# Reading the interface between a minibinder and a glycosyltransferase

The surface covered by this binder is a largely hydrophobic stretch of β-strands and flanking helices, bordered by charged and polar residues. It belongs to a glycosyltransferase from Enterobacteriaceae, and the sequence used may represent a single domain. The 82-residue minibinder pairs its own strands with the target's and lays side chains against the helices.

Target sequence: MKVSIITVTYNSEKTLRDTLESIELQTYKDIEYIIIDGGSTDNTLKLINEVSTRVTKCLSESDNGIYDALNKGINLSTGDIIGFVHSDDLLARPDIIETIVSRFHETKADVVYGDLVLIINNNN

Starting binder sequence: EINLVYDPDLPNVLFIAKNGEWKKFARFFEKGTALIFEKKGVLSIYFDSKKKGHYLTVVRVDKNISDEEAEKIAEEIVKKFQ

This is the structural model for those sequences.
């Protein structure tokens, strides 16, 4: 099962190393790691090149905001599963993606999620 | 129709199975980022609240809903939980 992970960057030099390293440490191997950069002028692009061996697609160009970049990443994705790790966030353990894949296999889920507030059926 | 699976041992993550039957798009609103996904008349809106973390809202909509209509719904929901 291929997992596409999307990270959007823009002048993210202060936080991006931790993000990149957390993806590098994942035990799951079949990862398509997509980075969409909004035309960074700091060390963001240098960090991507120095830290990540898992990046499979990196597109750097000015955009109309982070939503534009997220949509570019979605459109480039080819995985069976798609997820997002923000450039100021990280995957807290090496087994996160492996665990997520197991949940998709076990449950035939459309969406797997953790530790967030769920609100259902509120726009009648 | 849509199978949402919660795992309490996972951190704040959202992963979605690609099966070709639904639309995906992302929008930023003044009060937070929202990821908006629609499948067969079910609109899922994942957003970040600066007050207290992350929300996933699930709303039934017309299966032919336009991107603009879905965005308006998402914006109202994001505003409501700020």
């Amino acid at each position: 099962m291929k997992v596409s992970i999307i990270t959007v960057t823009y002048n993210s030099e202060k936080t991006l190393r931790d993000t990149l390293e957390s993806i590098e440490l994942q035990t799951y191997k079949d990862i398509e790691y997509i980075i969409i950069d909004g035309g960074s002028t700091d060390n963001t692009l240098k960090l991507i090149n120095e830290v990540s061996t898992r990046v499979t697609k990196c597109l750097s160009e000015s955009d109309n905001g982070i939503y534009d970049a997220l949509n570019k990443g979605i459109n480039l994705s080819t995985g069976d599963i798609i997820g997002f790790v923000h450039s100021d966030d990280l995957l807290a353990r090496p087994d996160i993606i492996e665990t997520i894949v197991s949940r998709f296999h076990e449950t035939k889920a459309d969406v797997v999620y953790g530790d967030l507030v769920l609100i259902i059926n509120n726009n009648n | 129709e849509i199978n949402l699976v919660y795992d309490p041992d996972l951190p704040n993550v959202l992963f979605i199975a690609k099966n070709g039957e639904w639309k995906k798009f992302a929008r930023f609103f003044e009060k937070g980022t929202a990821l908006i996904f629609e499948k067969k008349g079910v609109l899922s809106i994942y957003f970040d609240s600066k007050k207290k973390g992350h929300y996933l809202t699930v709303v039934r909509v017309d299966k032919n809903i336009s991107d603009e209509e879905a965005e308006k719904i998402a914006e109202e929901i994001v505003k409501k939980f700020q």

All structures and outcomes are computed, not measured, with each effect judged by comparing how a structure prediction model scores the interfaces. Each variant is made from, and compared with, the baseline: the best design so far, initially the starting sequence. Edits are always to the binder.

## 1. F15Y

Binder Phe15, on strand 2, sits among target Val3, Ile81, Ile82, Gly83, Ile97, Ile100 and Phe104. With tyrosine here, the design is far inferior by the score. The model cannot place it reliably, probably because this hydrophobic pocket offers the added hydroxyl neither room nor a partner.

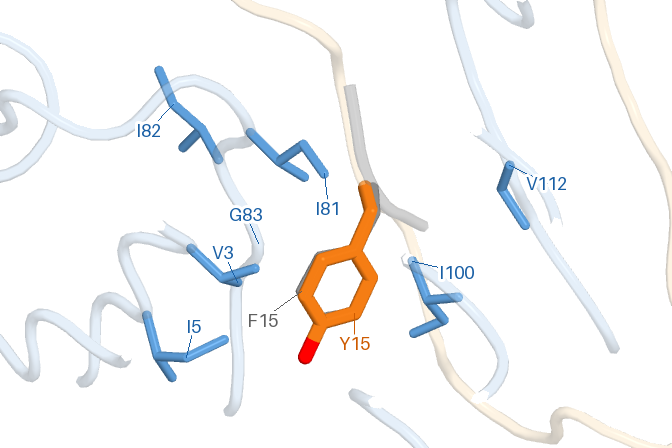
F15Y, with the old side chain in gray, the new in orange and target residues, including Val3, Ile82 and Ile100, in blue. Dashes in these pictures mark polar contacts in a single prediction; only those that persist from model to model count as bonds in the text.

## 2. H54K

On binder strand 6, His54 only grazes target Leu116 and Val117. With lysine the modelled interface improves, and this variant becomes the baseline. Lys54 forms a salt bridge with target Asp89 and a backbone hydrogen bond with Val117. A long, positive side chain reaching a nearby acid plausibly helps secure the strand.

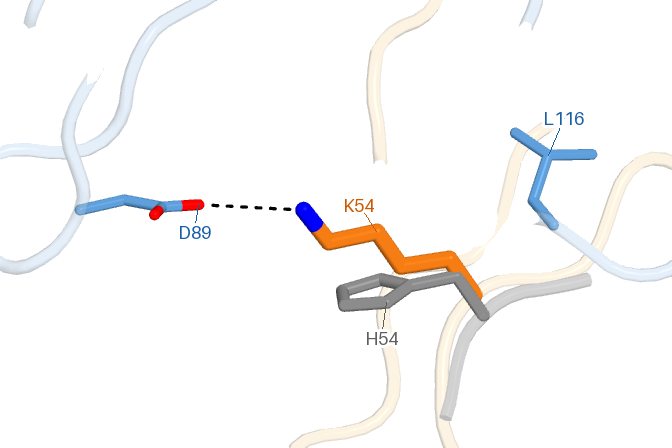
H54K beside target Asp89 and Leu116.

## 3. P11H and F15S

Binder Pro11, in a loop, rests on target Ile96, while binder Phe15 fills the hydrophobic pocket. The double edit is predicted to diminish binding sharply. No dependable binding mode remains. Serine would leave the pocket mostly empty, although the histidine may share the blame.

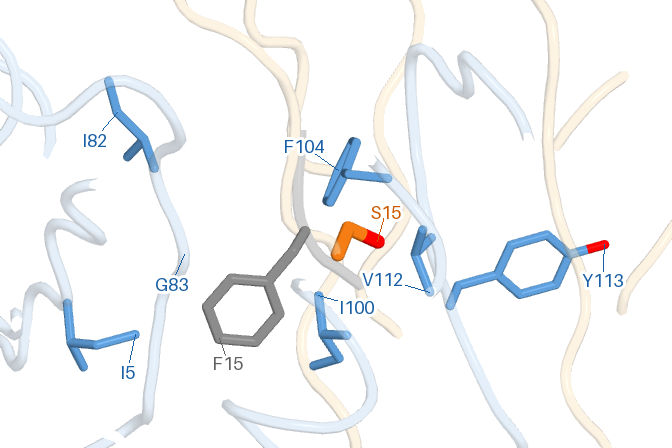
F15S among target Ile5, Ile82, Ile100 and Phe104.

## 4. Y55V

Tyr55, on binder strand 6, lies against target Val117. Valine leaves the score essentially unchanged, and the baseline stays. Val55 touches target Val117 and Ile119, suggesting that a small, strand-favoring hydrophobic residue can stand in for the ring.

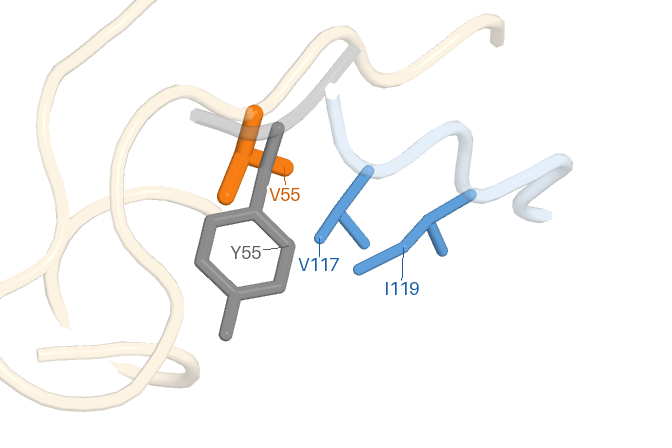
Y55V beside target Val117 and Ile119.

## 5. N3V

Asn3, on binder strand 1, hydrogen-bonds to the backbone of target Thr107 and Lys108, while its main chain pairs with Asp110 and Val111. The valine variant is much less likely to bind, by the model, and its placement is uncertain. Valine's side chain cannot form hydrogen bonds, so this end of the strand probably loses an anchor.

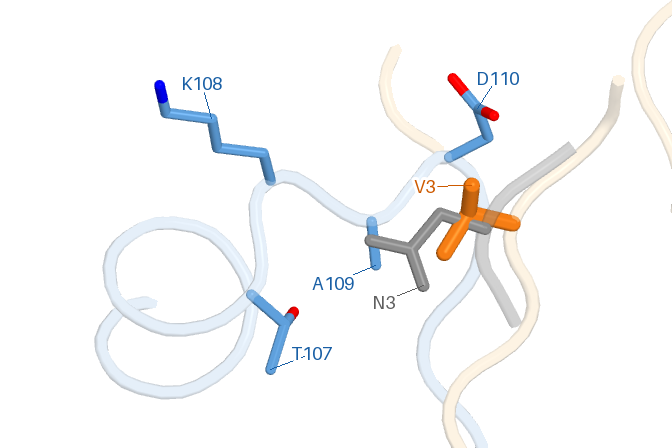
N3V near target Thr107, Lys108, Ala109 and Asp110.

## 6. A26Q

Binder Ala26, on strand 3, touches Leu70 of a target helix, and its backbone hydrogen-bonds to target Asn71. Glutamine is expected to make a far weaker binder. No convincing complex emerges, perhaps because the longer side chain prevents so close an approach to the helix.

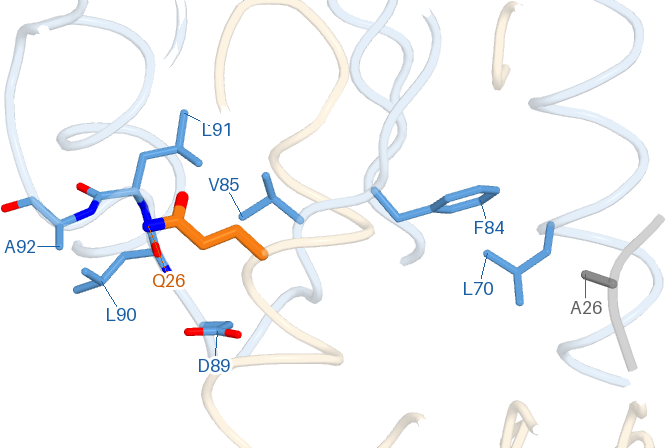
A26Q overlaid on the baseline pose, near target Leu70, Phe84 and Val85.

## 7. L56H

Binder Leu56 contacts target Leu118, while its backbone ties strand 6 to target Val117 and Ile119. With histidine the modelled interface deteriorates severely, leaving no reliable arrangement of the two chains. A polar ring seems poorly suited to this hydrophobic strand pairing.

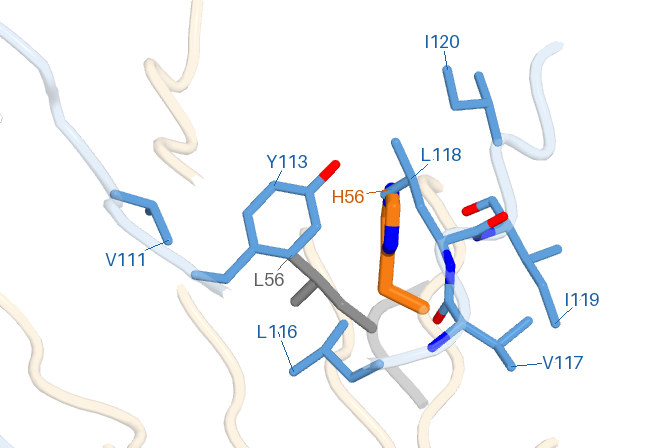
L56H overlaid on the baseline pose, near target Tyr113, Val117, Leu118 and Ile119.

## 8. R60P

Further along binder strand 6, Arg60 just brushes target Asn121. The proline variant is inferior by the score. Pro60 makes no lasting target contact, and elsewhere binder Asp48 loses a hydrogen bond to target His86. Since arginine touched so little, the likelier cause is proline's constrained backbone disturbing the strand.

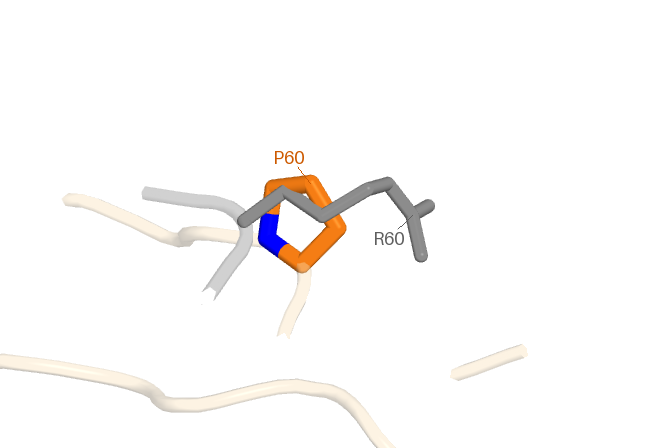
R60P, with no target residue close enough to draw.

## 9. Y6H

Tyr6, on binder strand 1, lies over target Tyr113 and Gly114. Histidine is predicted to diminish binding. It keeps both contacts and adds a hydrogen bond to the Gly114 backbone, while binder Asn12 loses its own bond to that residue. This exchange does not clearly explain the decline.

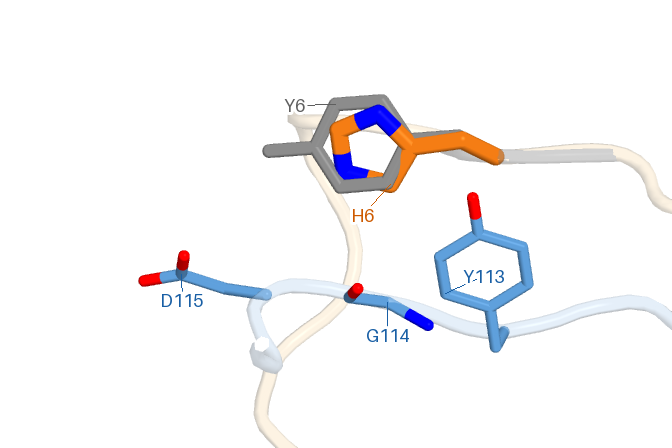
Y6H beside target Tyr113, Gly114 and Asp115.

## 10. D7T and N12I

Binder Asp7, in a loop, forms a salt bridge with target Arg103 and pairs with the Tyr113 backbone. Binder Asn12, on strand 2, pairs with target Gly114. Editing both makes the design far less likely to bind, by the model, which settles on no trustworthy pose. Losing the charge pair is a plausible cause, but neither edit is tested alone.

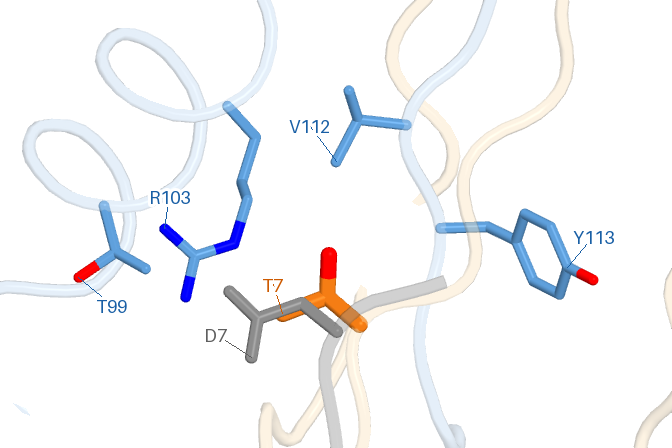
D7T near target Thr99, Arg103 and Tyr113.

## 11. W22Y and A26S

The binder's loop residue Trp22 leans on target Asp110, and its Ala26 on target Leu70. This variant is expected to be a much weaker binder. It cannot be positioned with confidence. Serine may be too polar beside Leu70, though the smaller ring at position 22 could also be responsible.

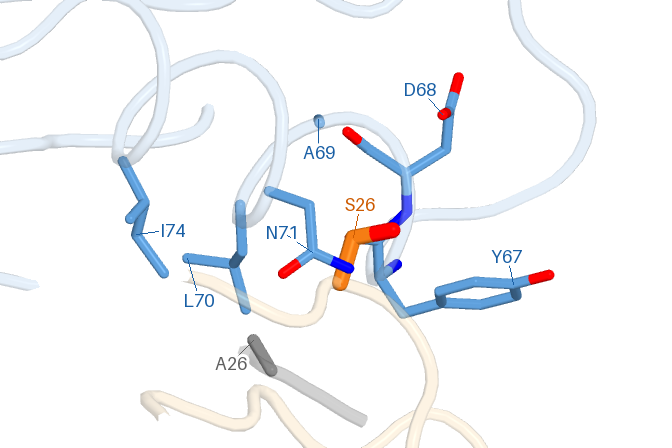
A26S overlaid on the baseline pose, near target Tyr67, Leu70 and Asn71.

## 12. K50R and Y55D

Lys50, in a binder loop, forms a salt bridge with target Asp88, and binder Tyr55 touches target Val117. The edited design is far inferior by the score, and its contacts cannot be read reliably. Arginine preserves the positive charge, so suspicion falls on aspartate, a poor strand former that would put a charge against hydrophobic neighbors.

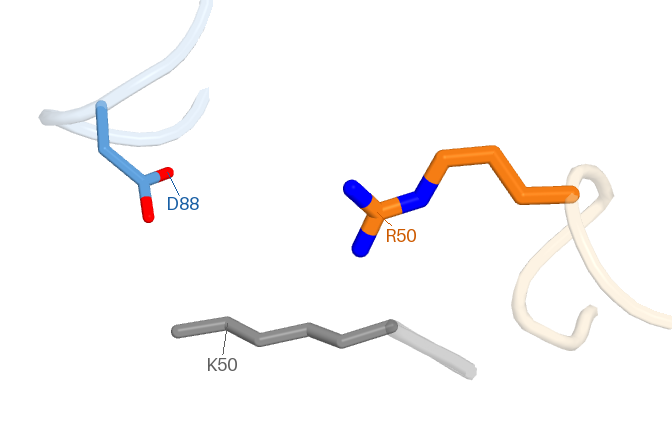
K50R overlaid on the baseline pose, with target Asp88.

## 13. S44L and R60E

Ser44, on binder strand 5, has no consistent target contact, and binder Arg60 only skims target Asn121. Together the edits are predicted to boost binding greatly, and both enter the baseline.

The new side chains make only glancing contact, Leu44 with target Val111 and Glu60 with target Asn121 and Asn124. Elsewhere, binder Asn19 gains hydrogen bonds to target Ser77, Gly79 and Asp80. The benefit may be indirect, through better seating of the binder, and cannot be assigned to either edit alone.

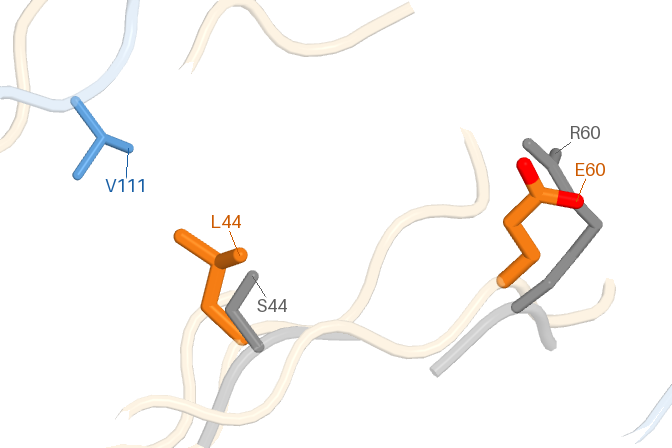
S44L and R60E, with target Val111.

## 14. L35S

Leu35, on binder strand 4, nestles against target Leu70 and Phe84. Serine makes the modelled interface deteriorate sharply. It hardly reaches either residue, and binder Asn19 loses its new hydrogen bonds. This patch appears to need a hydrophobic side chain large enough to cover it.

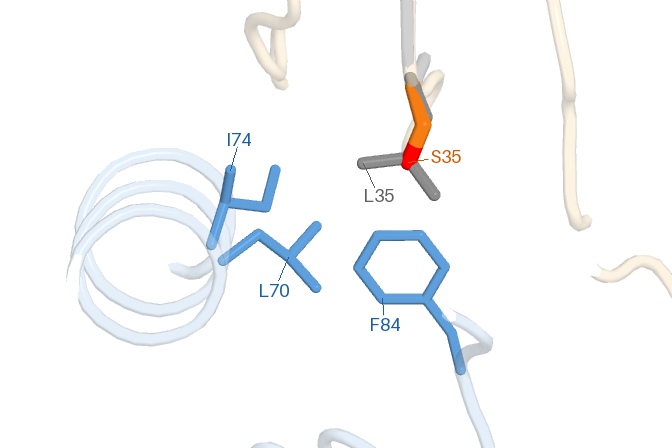
L35S near target Leu70, Ile74 and Phe84.

## 15. L56V

Binder Leu56 still touches target Leu118 and pairs with Val117 and Ile119. With valine, a weaker binder is expected. These local contacts survive, but the hydrogen bonds from binder Asn19 to target Ser77, Gly79 and Asp80 do not. Valine is tolerated better than histidine, yet its shorter reach may subtly alter the fit.

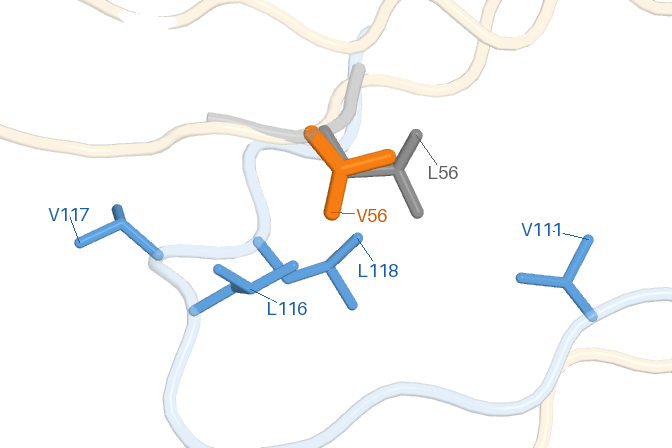
L56V near target Val111, Leu116 and Leu118.

## 16. F37Y and F81M

Phe37, on binder strand 4, meets target Phe84, and Phe81, in the binder's helix, meets target Ile119. The variant is less likely to bind, by the model. Tyr37 retains its contact, Met81 scarcely reaches Ile119, and binder Asn19 again loses its hydrogen bonds. Either looser packing or a hydroxyl in nonpolar surroundings could account for the result.

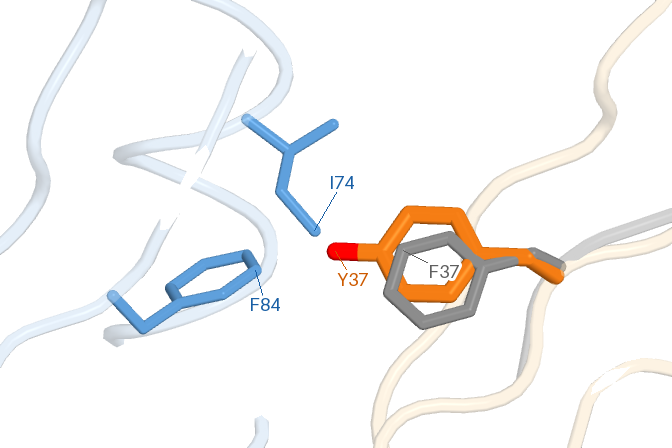
F37Y beside target Ile74 and Phe84.

## 17. N3E and A26R

In this baseline, binder Asn3 hydrogen-bonds to the backbone of target Thr107, and binder Ala26 contacts target Tyr67, Leu70 and Asn71. The pair of edits is predicted to diminish binding greatly. Glu3 keeps the strand pairing but loses the Thr107 bond, Arg26 merely grazes Tyr67, and binder Asn19 loses its hydrogen bonds. Both edits may contribute, since each position also proves sensitive when changed alone.

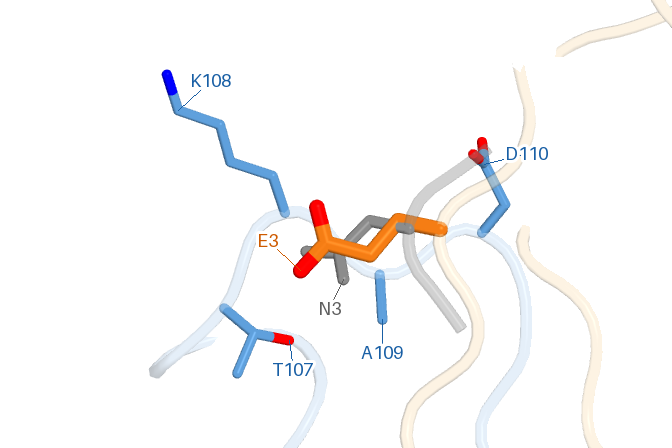
N3E near target Thr107, Lys108, Ala109 and Asp110.

## 18. P11I and Y55V

Binder Pro11 now touches target Ala92 and Ile96, and binder Tyr55 touches target Val117 and Ile119. This variant is superior by the score and becomes the baseline. Ile11 lies against target Asp115 instead, and Val55 stays on Ile119. Binder Val13 and Val58 gain contacts with target Tyr113 and Ile120, respectively. Y55V alone is neutral on an earlier baseline, which hints that releasing the loop from proline helps, though the edits may act together.

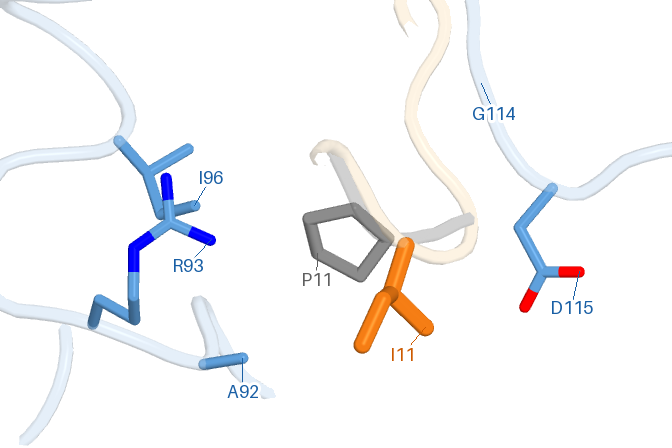
P11I among target Ala92, Ile96 and Asp115.

## 19. F15R and K80R

Binder Phe15 occupies the hydrophobic pocket, while Lys80, in the binder's helix, hydrogen-bonds to target Asn124. With arginine at both positions, the modelled interface deteriorates severely. Arg15 only brushes target Ile82, Gly83 and Phe84, and Arg80 exchanges the Asn124 bonds for a faint contact with target Asn121. The cost of burying a charge in the pocket is the likeliest cause, although it is not isolated here.

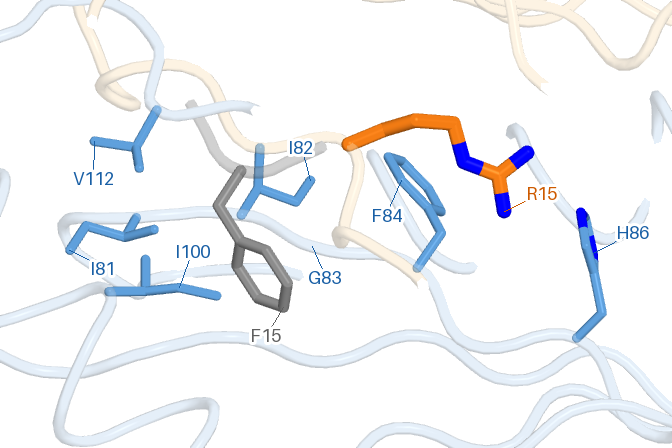
F15R among target Ile81, Ile82, Phe84 and Ile100.

## What this target wants from a binder

The best design is variant 18, which carries P11I, S44L, H54K, Y55V and R60E. Its interface is confidently modelled, and it is expected to be a far stronger binder than the starting design.

Final binder sequence: EINLVYDPDLINVLFIAKNGEWKKFARFFEKGTALIFEKKGVLLIYFDSKKKGKVLTVVEVDKNISDEEAEKIAEEIVKKFQ

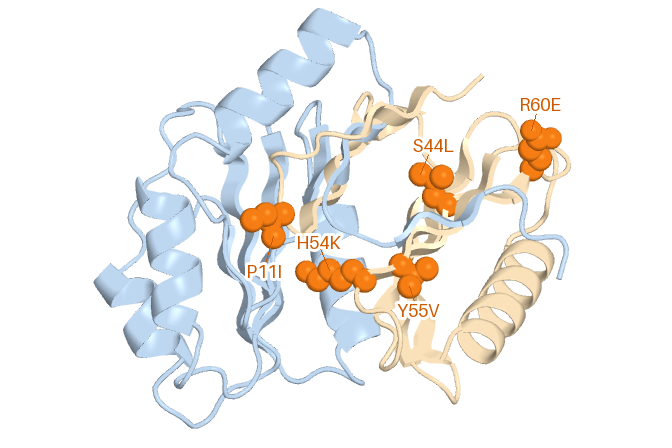
The final complex, with the target in pale blue, the binder in pale orange and side chains that differ from the start as orange spheres.

The predictions favor a binder whose strands pair with the target's around Ile82, Asp110 to Gly114 and Val117 to Asn121, backed by closely fitting hydrophobic side chains. Binder position 15 does best with phenylalanine in the pocket lined by target Ile81, Ile100 and Phe104. Leucine is preferred at binder position 35, over target Leu70 and Phe84, and at 56, against target Leu118. Binder position 26 favors a small alanine against the helix, position 6 prefers tyrosine to histidine, and position 55 accepts tyrosine or valine.

Around this core, the model favors matched polar partners: binder Asn3 with the backbone of target Thr107, binder Lys54 with target Asp89 and, less certainly, binder Asp7 with target Arg103. In the binder, Leu44 with Glu60, and Ile11 with Val55, are supported as pairs.

The predictions argue against polar or charged groups at the hydrophobic sites, shorter replacements for binder Leu35 and Leu56, bulk at binder position 26, and proline at position 60 in strand 6.